Interviewer: The target is a co-chaperone DjlA N-terminal domain-containing protein from Ignavibacteriota, possibly just one domain of it: MKHLKQIFKSSADALQNKKSEVNDEKKLQIATCALLIEMAKADSEFTDDERKKIIGVMKKTFNPEKEYIYELIELSEESVKKSISIYEFSTTINENFSKDEKFELLKNLWRLIYTDETLNMHEDHLIKRIGNTLNMEHRDVMAAKLMVKEENKKDK

The starting minibinder is: QKEIEEILERMSVAQSDFQEAMEILQRRKRRNGGKALRRIKKVKKIFLKVLSKYLLKYAKAEIKEKNQ

How does it sit?

Designer: Two binder helices lie against a mostly helical target surface. Their hydrophobic side chains meet the target's Leu35, Met39, Phe89, Phe97 and Leu105, with salt bridges around the edges. These structures and all the binding changes are computational predictions, not measurements. Each variant is compared with its parent, the best design so far.

Interviewer: What happens with serine in place of the binder's Glu20, methionine in place of Lys44 and serine in place of Lys49?

Designer: Predicted affinity is much lower, and the variant has no reliable placement. In the parent, Lys44 pairs with the target's Glu101 and hydrogen-bonds to its Asn96 backbone, which methionine cannot do. Glu20 and Lys49 rest on target Lys27 and Met39, so shortening them could also contribute.

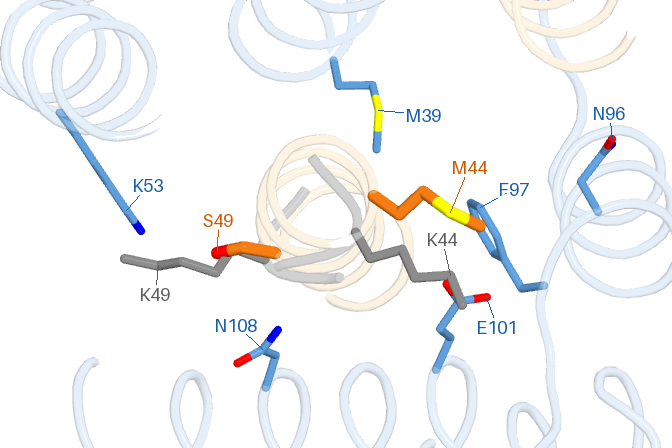
Methionine in place of Lys44 and serine in place of Lys49 near target Met39, Asn96 and Glu101, with old side chains gray, new ones orange and target residues blue. Only one of the repeated predictions is pictured each time, with dashes for its possible hydrogen bonds; some don't hold up in repeat predictions, and the text doesn't count them.

Interviewer: And threonine in place of Gln19, with glutamate in place of Leu56?

Designer: That lowers predicted affinity. Gln19 hydrogen-bonds to the target's Thr92, which the shorter threonine hardly reaches. Glu56 still lies against target Leu112, but puts a charge on a greasy surface. Either could be costly.

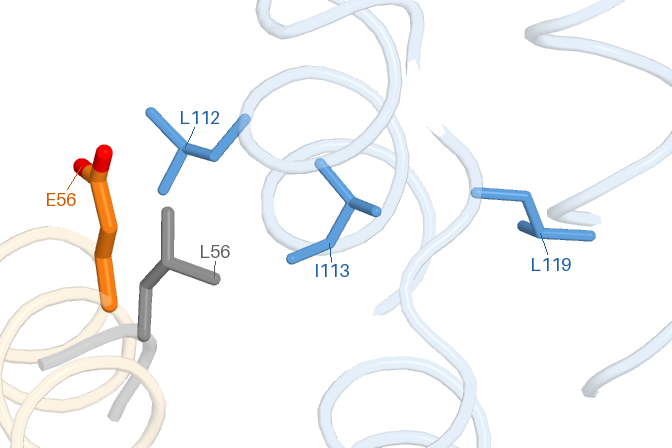
Glutamate in place of Leu56, beside target Leu112, Ile113 and Leu119.

Interviewer: What about histidine in place of Leu51 and valine in place of Ala59?

Designer: Predicted affinity is lower. Leu51 sits among the target's Phe89, Ile93 and Leu105, while histidine keeps only Ile93. A polar ring may suit this hydrophobic patch poorly, though valine's extra bulk against target Leu112 and Leu126 could also matter.

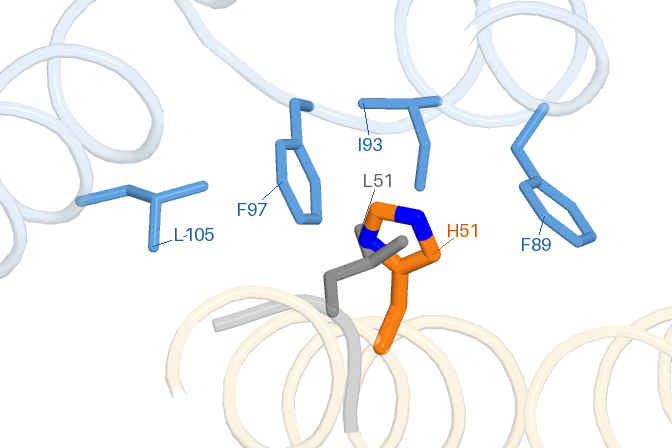
Histidine in place of Leu51, among target Phe89, Ile93 and Leu105.

Interviewer: Suppose we put glutamate in place of Ala21 and arginine in place of Lys49?

Designer: The variant has lower predicted affinity. Glu21 fills space by the target's Leu28 and Ala31 and hydrogen-bonds to its Thr32, while arginine keeps lysine's contact with target Met39. The new contacts may not repay the cost of partly burying a charge, and binder Phe18 and Leu51 also lose some packing.

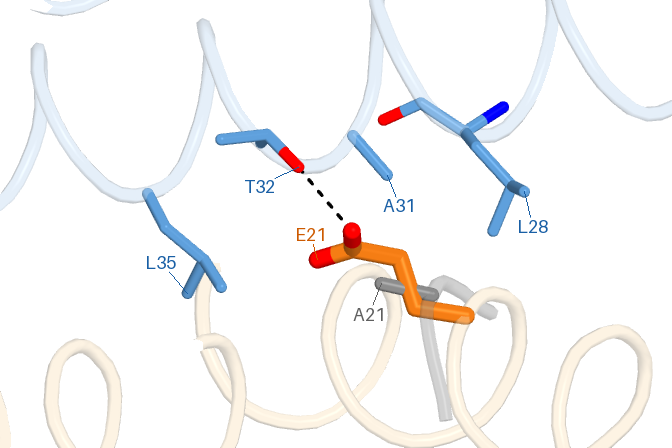
Glutamate in place of Ala21, near target Leu28, Ala31 and Thr32.

Interviewer: How about leucine in place of Phe18 and phenylalanine in place of Leu48?

Designer: Predicted affinity falls sharply, with no dependable pose. The parent's Phe18 spans target Leu35, Thr92, Asn96 and Phe97, and Leu48 meets target Phe97 and Leu105. Both replacements are hydrophobic, so shape is the likely problem: a gap at one position, crowding at the other, or both.

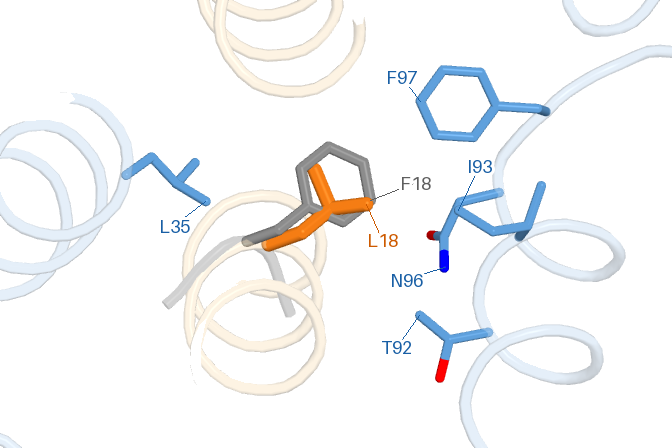
Leucine in place of Phe18, near target Leu35, Thr92, Asn96 and Phe97.

Interviewer: What comes of alanine in place of Asp17 and aspartate in place of Ile63?

Designer: Predicted affinity is higher, and this becomes the parent. Asp17 holds a charge against the target's nonpolar Ala31, Ala34 and Leu35; alanine fits against Ala31 and Leu35 without one. Asp63 trades isoleucine's packing on target His122 and Leu126 for a hydrogen bond to His125 and a salt bridge to Arg129. Both plausibly match their surroundings better, but their effects can't be separated.

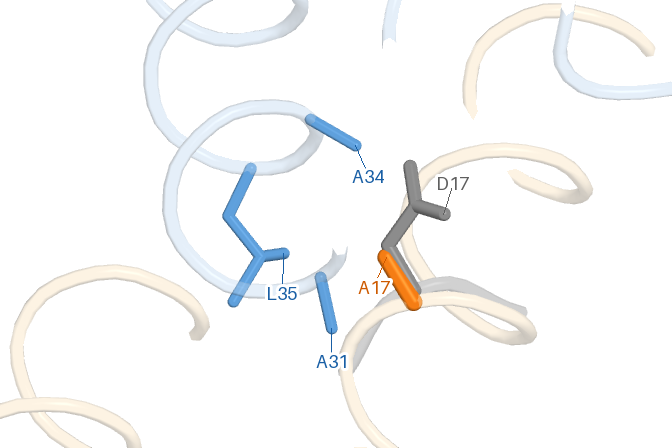
Alanine in place of Asp17, facing target Ala31, Ala34 and Leu35.

Interviewer: On that parent, what about glycine in place of Ser12, phenylalanine in place of Arg39 and glutamate in place of Ile46?

Designer: Predicted affinity is far lower. Glycine loses serine's hydrogen bond to the target's Lys82 backbone and may loosen the helix. Phe39 gives up a salt bridge to target Glu25 for packing on Leu28 and Thr61. Glu46 leaves target Leu35 and Leu36 for Met39, perhaps because those leucines offer a charge no partner.

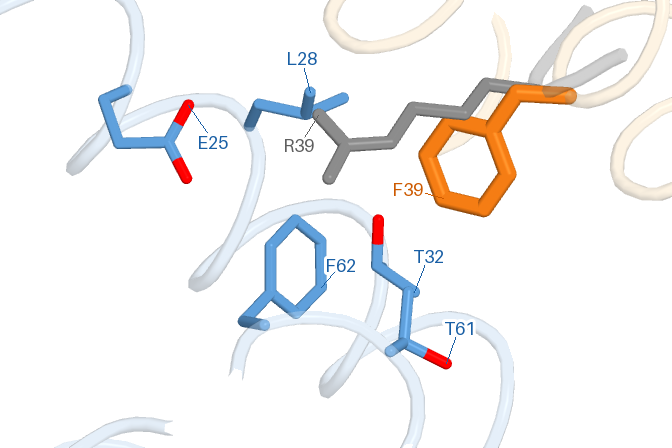
Phenylalanine in place of Arg39, near target Glu25, Leu28, Thr61 and Phe62.

Interviewer: And lysine in place of Glu9, leucine in place of Met22 and isoleucine in place of Lys42?

Designer: Predicted affinity is about the same, so the parent stays. Residue 9 touches the target's Lys81 with either charge. Leu22 settles closer to target Asn96, while Ile42 loses a hydrogen bond to target Thr61. These effects may be small or may cancel.

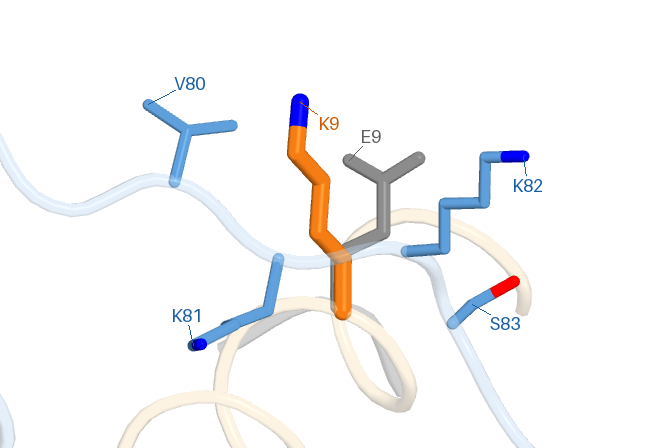
Lysine in place of Glu9, beside target Lys81 and Lys82.

Interviewer: What of asparagine in place of Val13, glutamate in place of Ile46 and leucine in place of Lys53?

Designer: They give much lower predicted affinity, and the docking becomes uncertain. Val13 packs against target Glu38 and Lys81 in the parent, and Lys53 makes a salt bridge to target Asp43 that leucine cannot. Glu46 now appears in two steep declines, which casts suspicion on it without isolating it.

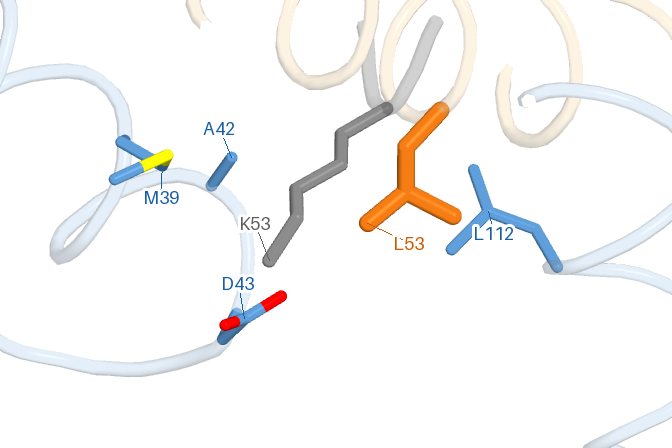
Leucine in place of Lys53, laid onto the parent's pose near target Met39, Ala42 and Asp43.

Interviewer: How about alanine in place of Val13, glutamate in place of Leu37 and alanine in place of Leu51?

Designer: Predicted affinity rises, and these mutations carry forward. Ala13 keeps the target's Glu38 but leaves its Lys81. Residue 51 switches from target Ile93 to Phe89, which binder Phe47 also regains. Smaller side chains may let the helices seat better. Residue 37 has no lasting target contact either way, so contacts can't explain any part it plays.

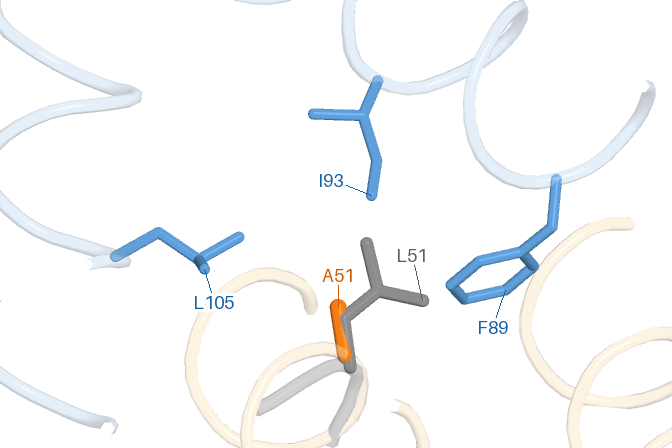
Alanine in place of Leu51, near target Phe89, Ile93 and Leu105.

Interviewer: From there, what about lysine in place of Leu8, isoleucine in place of Leu48 and arginine in place of Lys60?

Designer: Predicted affinity hardly moves. Residue 8 only grazes the target's loop around Ser83 in either form. Isoleucine preserves the packing on target Phe97 and Leu105. Arg60 exchanges contact with target Leu126 for a salt bridge to Glu123. The parent stays.

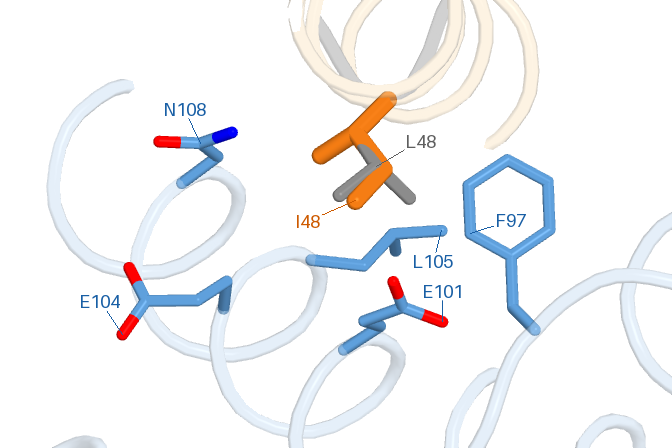
Isoleucine in place of Leu48, near target Phe97, Glu101 and Leu105.

Interviewer: And methionine in place of Arg39, asparagine in place of Lys44 and serine in place of Leu48?

Designer: There is no clear change in predicted affinity. Methionine loses the salt bridge to target Glu25 but lies against Thr61 and Phe62. Asn44 hydrogen-bonds to target Glu101, replacing lysine's salt bridge, and Ser48 leaves target Leu105 but hydrogen-bonds to Asn108. The new interactions may offset the old.

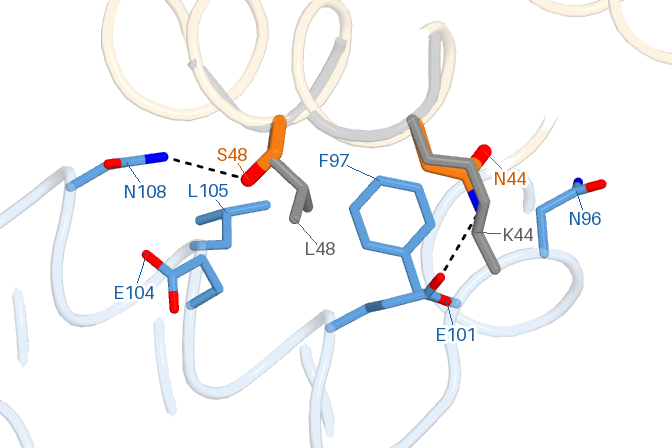
Serine in place of Leu48 and asparagine in place of Lys44, near target Phe97, Glu101 and Asn108.

Interviewer: What about lysine in place of Leu8 with glycine in place of Lys49?

Designer: Predicted affinity stays level. Lys8 again skims the target loop, and glycine nearly abandons target Met39. Lys49's packing thus seems dispensable here, which makes it a weaker suspect in the earlier declines.

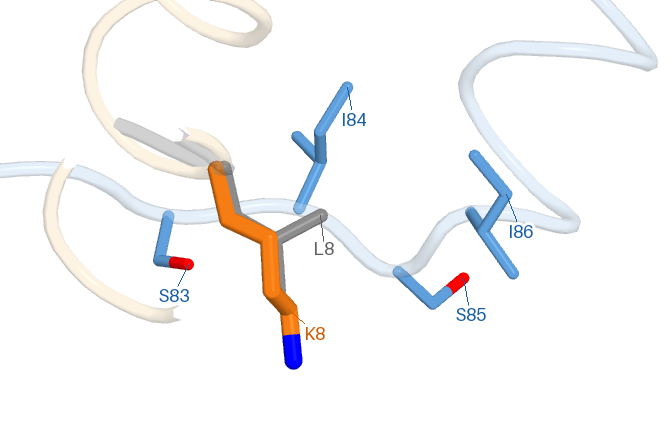
Lysine in place of Leu8, beside target Ser83, Ile84 and Ser85.

Interviewer: Then leucine in place of Ile46 and arginine in place of Lys60?

Designer: The pair leaves predicted affinity essentially unchanged. Leucine covers the target's Leu35 and Leu36 as isoleucine does, suggesting that hydrophobic character matters more there than branching. Arg60 again leaves target Leu126 to pair with Glu123.

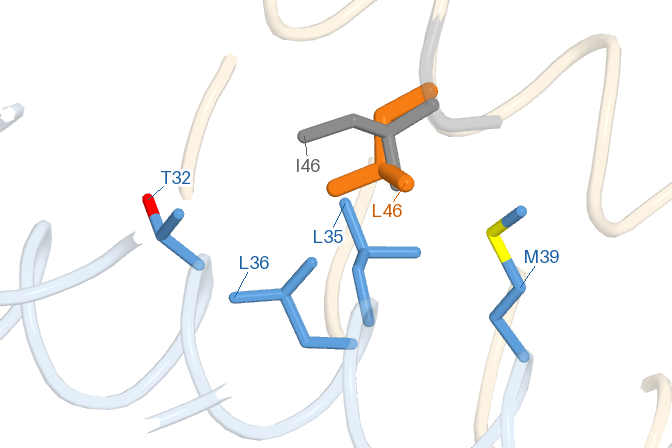
Leucine in place of Ile46, against target Leu35 and Leu36.

Interviewer: And isoleucine in place of Leu48 with arginine in place of Lys60, keeping Leu8?

Designer: Predicted affinity roughly matches the parent's, as it does with Lys8 included, so residue 8 seems to matter little. Ile48 retains target Phe97 and Leu105, and Arg60 pairs with target Asp116 and Glu123. Exposed salt bridges compete with water, which may limit their value.

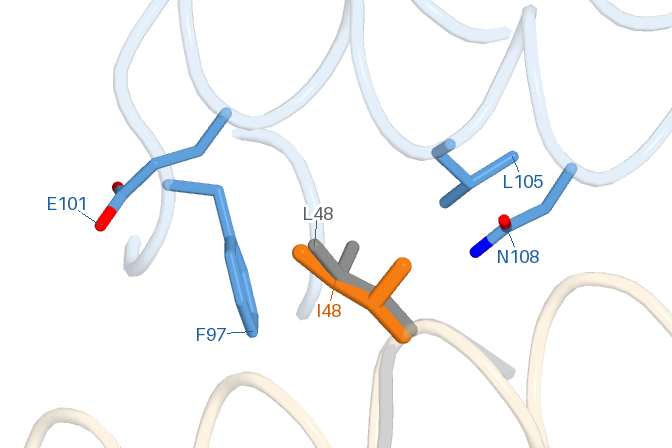
Isoleucine in place of Leu48, beside target Phe97, Leu105 and Asn108.

Interviewer: What happens with glycine in place of Met11, histidine in place of Leu48 and isoleucine in place of Leu55?

Designer: Predicted affinity is far lower. Glycine removes most of methionine's contact with the target's Phe89, and Ile55 loses target Leu105. His48 adds hydrogen bonds to the target's Asn108 and Leu105 backbone, yet a ring there may crowd the site, as phenylalanine might. No single cause is isolated.

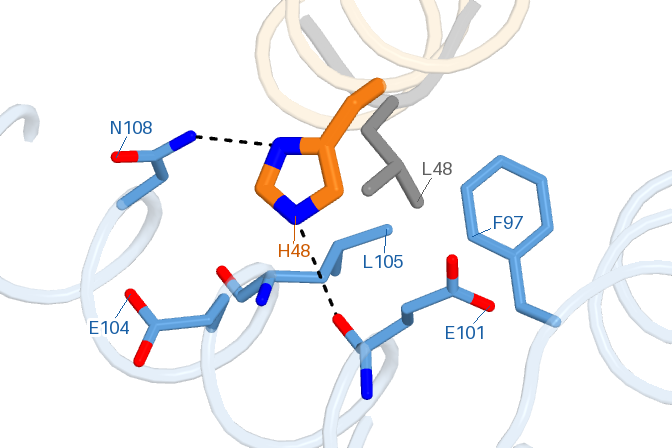
Histidine in place of Leu48, among target Phe97, Leu105 and Asn108.

Interviewer: How about leucine in place of Arg27, alanine in place of Arg31 and alanine in place of Tyr54?

Designer: Predicted affinity is about the same. The arginines' salt bridges to target Asp24 and Glu21 disappear, along with tyrosine's packing and backbone hydrogen bonds at target Glu38 and Ala42. The contacts don't explain why so much can go.

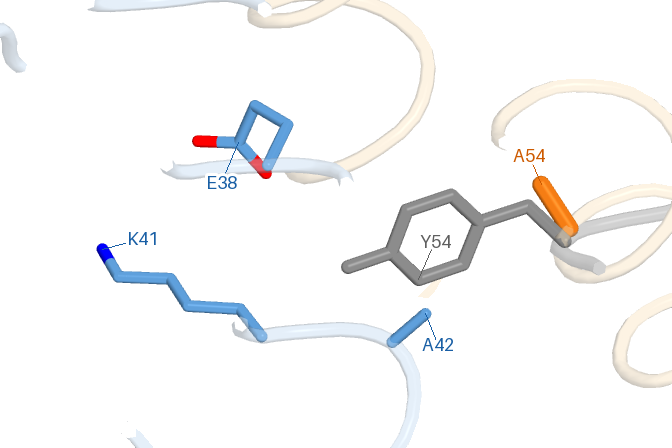
Alanine in place of Tyr54, near target Glu38, Lys41 and Ala42.

Interviewer: And lysine in place of Leu8 with leucine in place of Arg39?

Designer: Predicted affinity holds steady. Lys8 stays at the fringe, while Leu39 loses the salt bridge to target Glu25 and only brushes Thr61 and Phe62. As with methionine, that bridge appears optional, so its loss probably doesn't explain the decline of the Phe39 variant.

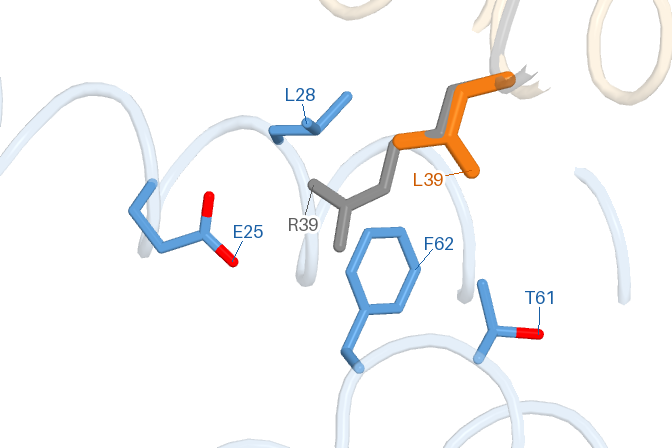
Leucine in place of Arg39, near target Glu25, Thr61 and Phe62.

Interviewer: Which design comes out best?

Designer: The one carrying Ala13, Ala17, Glu37, Ala51 and Asp63. Its interface is confidently modelled, and its predicted affinity is much higher than the starting design's: QKEIEEILERMSAAQSAFQEAMEILQRRKRRNGGKAERRIKKVKKIFLKVASKYLLKYAKAEDKEKNQ

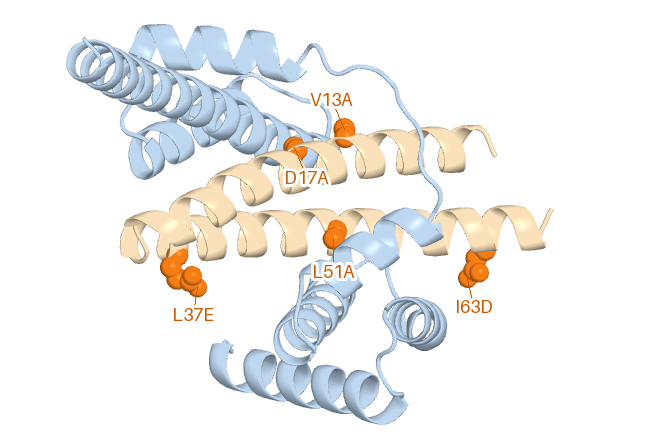
The final complex, with the target pale blue, the binder pale orange and side chains that differ from the start as orange spheres.

Interviewer: So what does this target want from a binder?

Designer: The predictions favor a well-fitted hydrophobic center, though these mutations come in groups and individual roles are inferred. Binder Met11, Phe18, Phe47 and Leu55 cover the target's Phe89, Phe97 and Leu105 region, and isoleucine or leucine at binder position 46 covers target Leu35 and Leu36. Alanine suits binder positions 13, 17 and 51. For polar contacts, they favor lysine or asparagine at 44 facing target Glu101, Lys53 facing target Asp43, and aspartate at 63 facing target Arg129.

They argue against acidic side chains at binder positions 17, 21, 46 and 56, rings at 48 and 51, and glycine at 11 or 12. The outer salt bridges from binder positions 27, 31, 39 and 60 make little apparent difference to predicted affinity.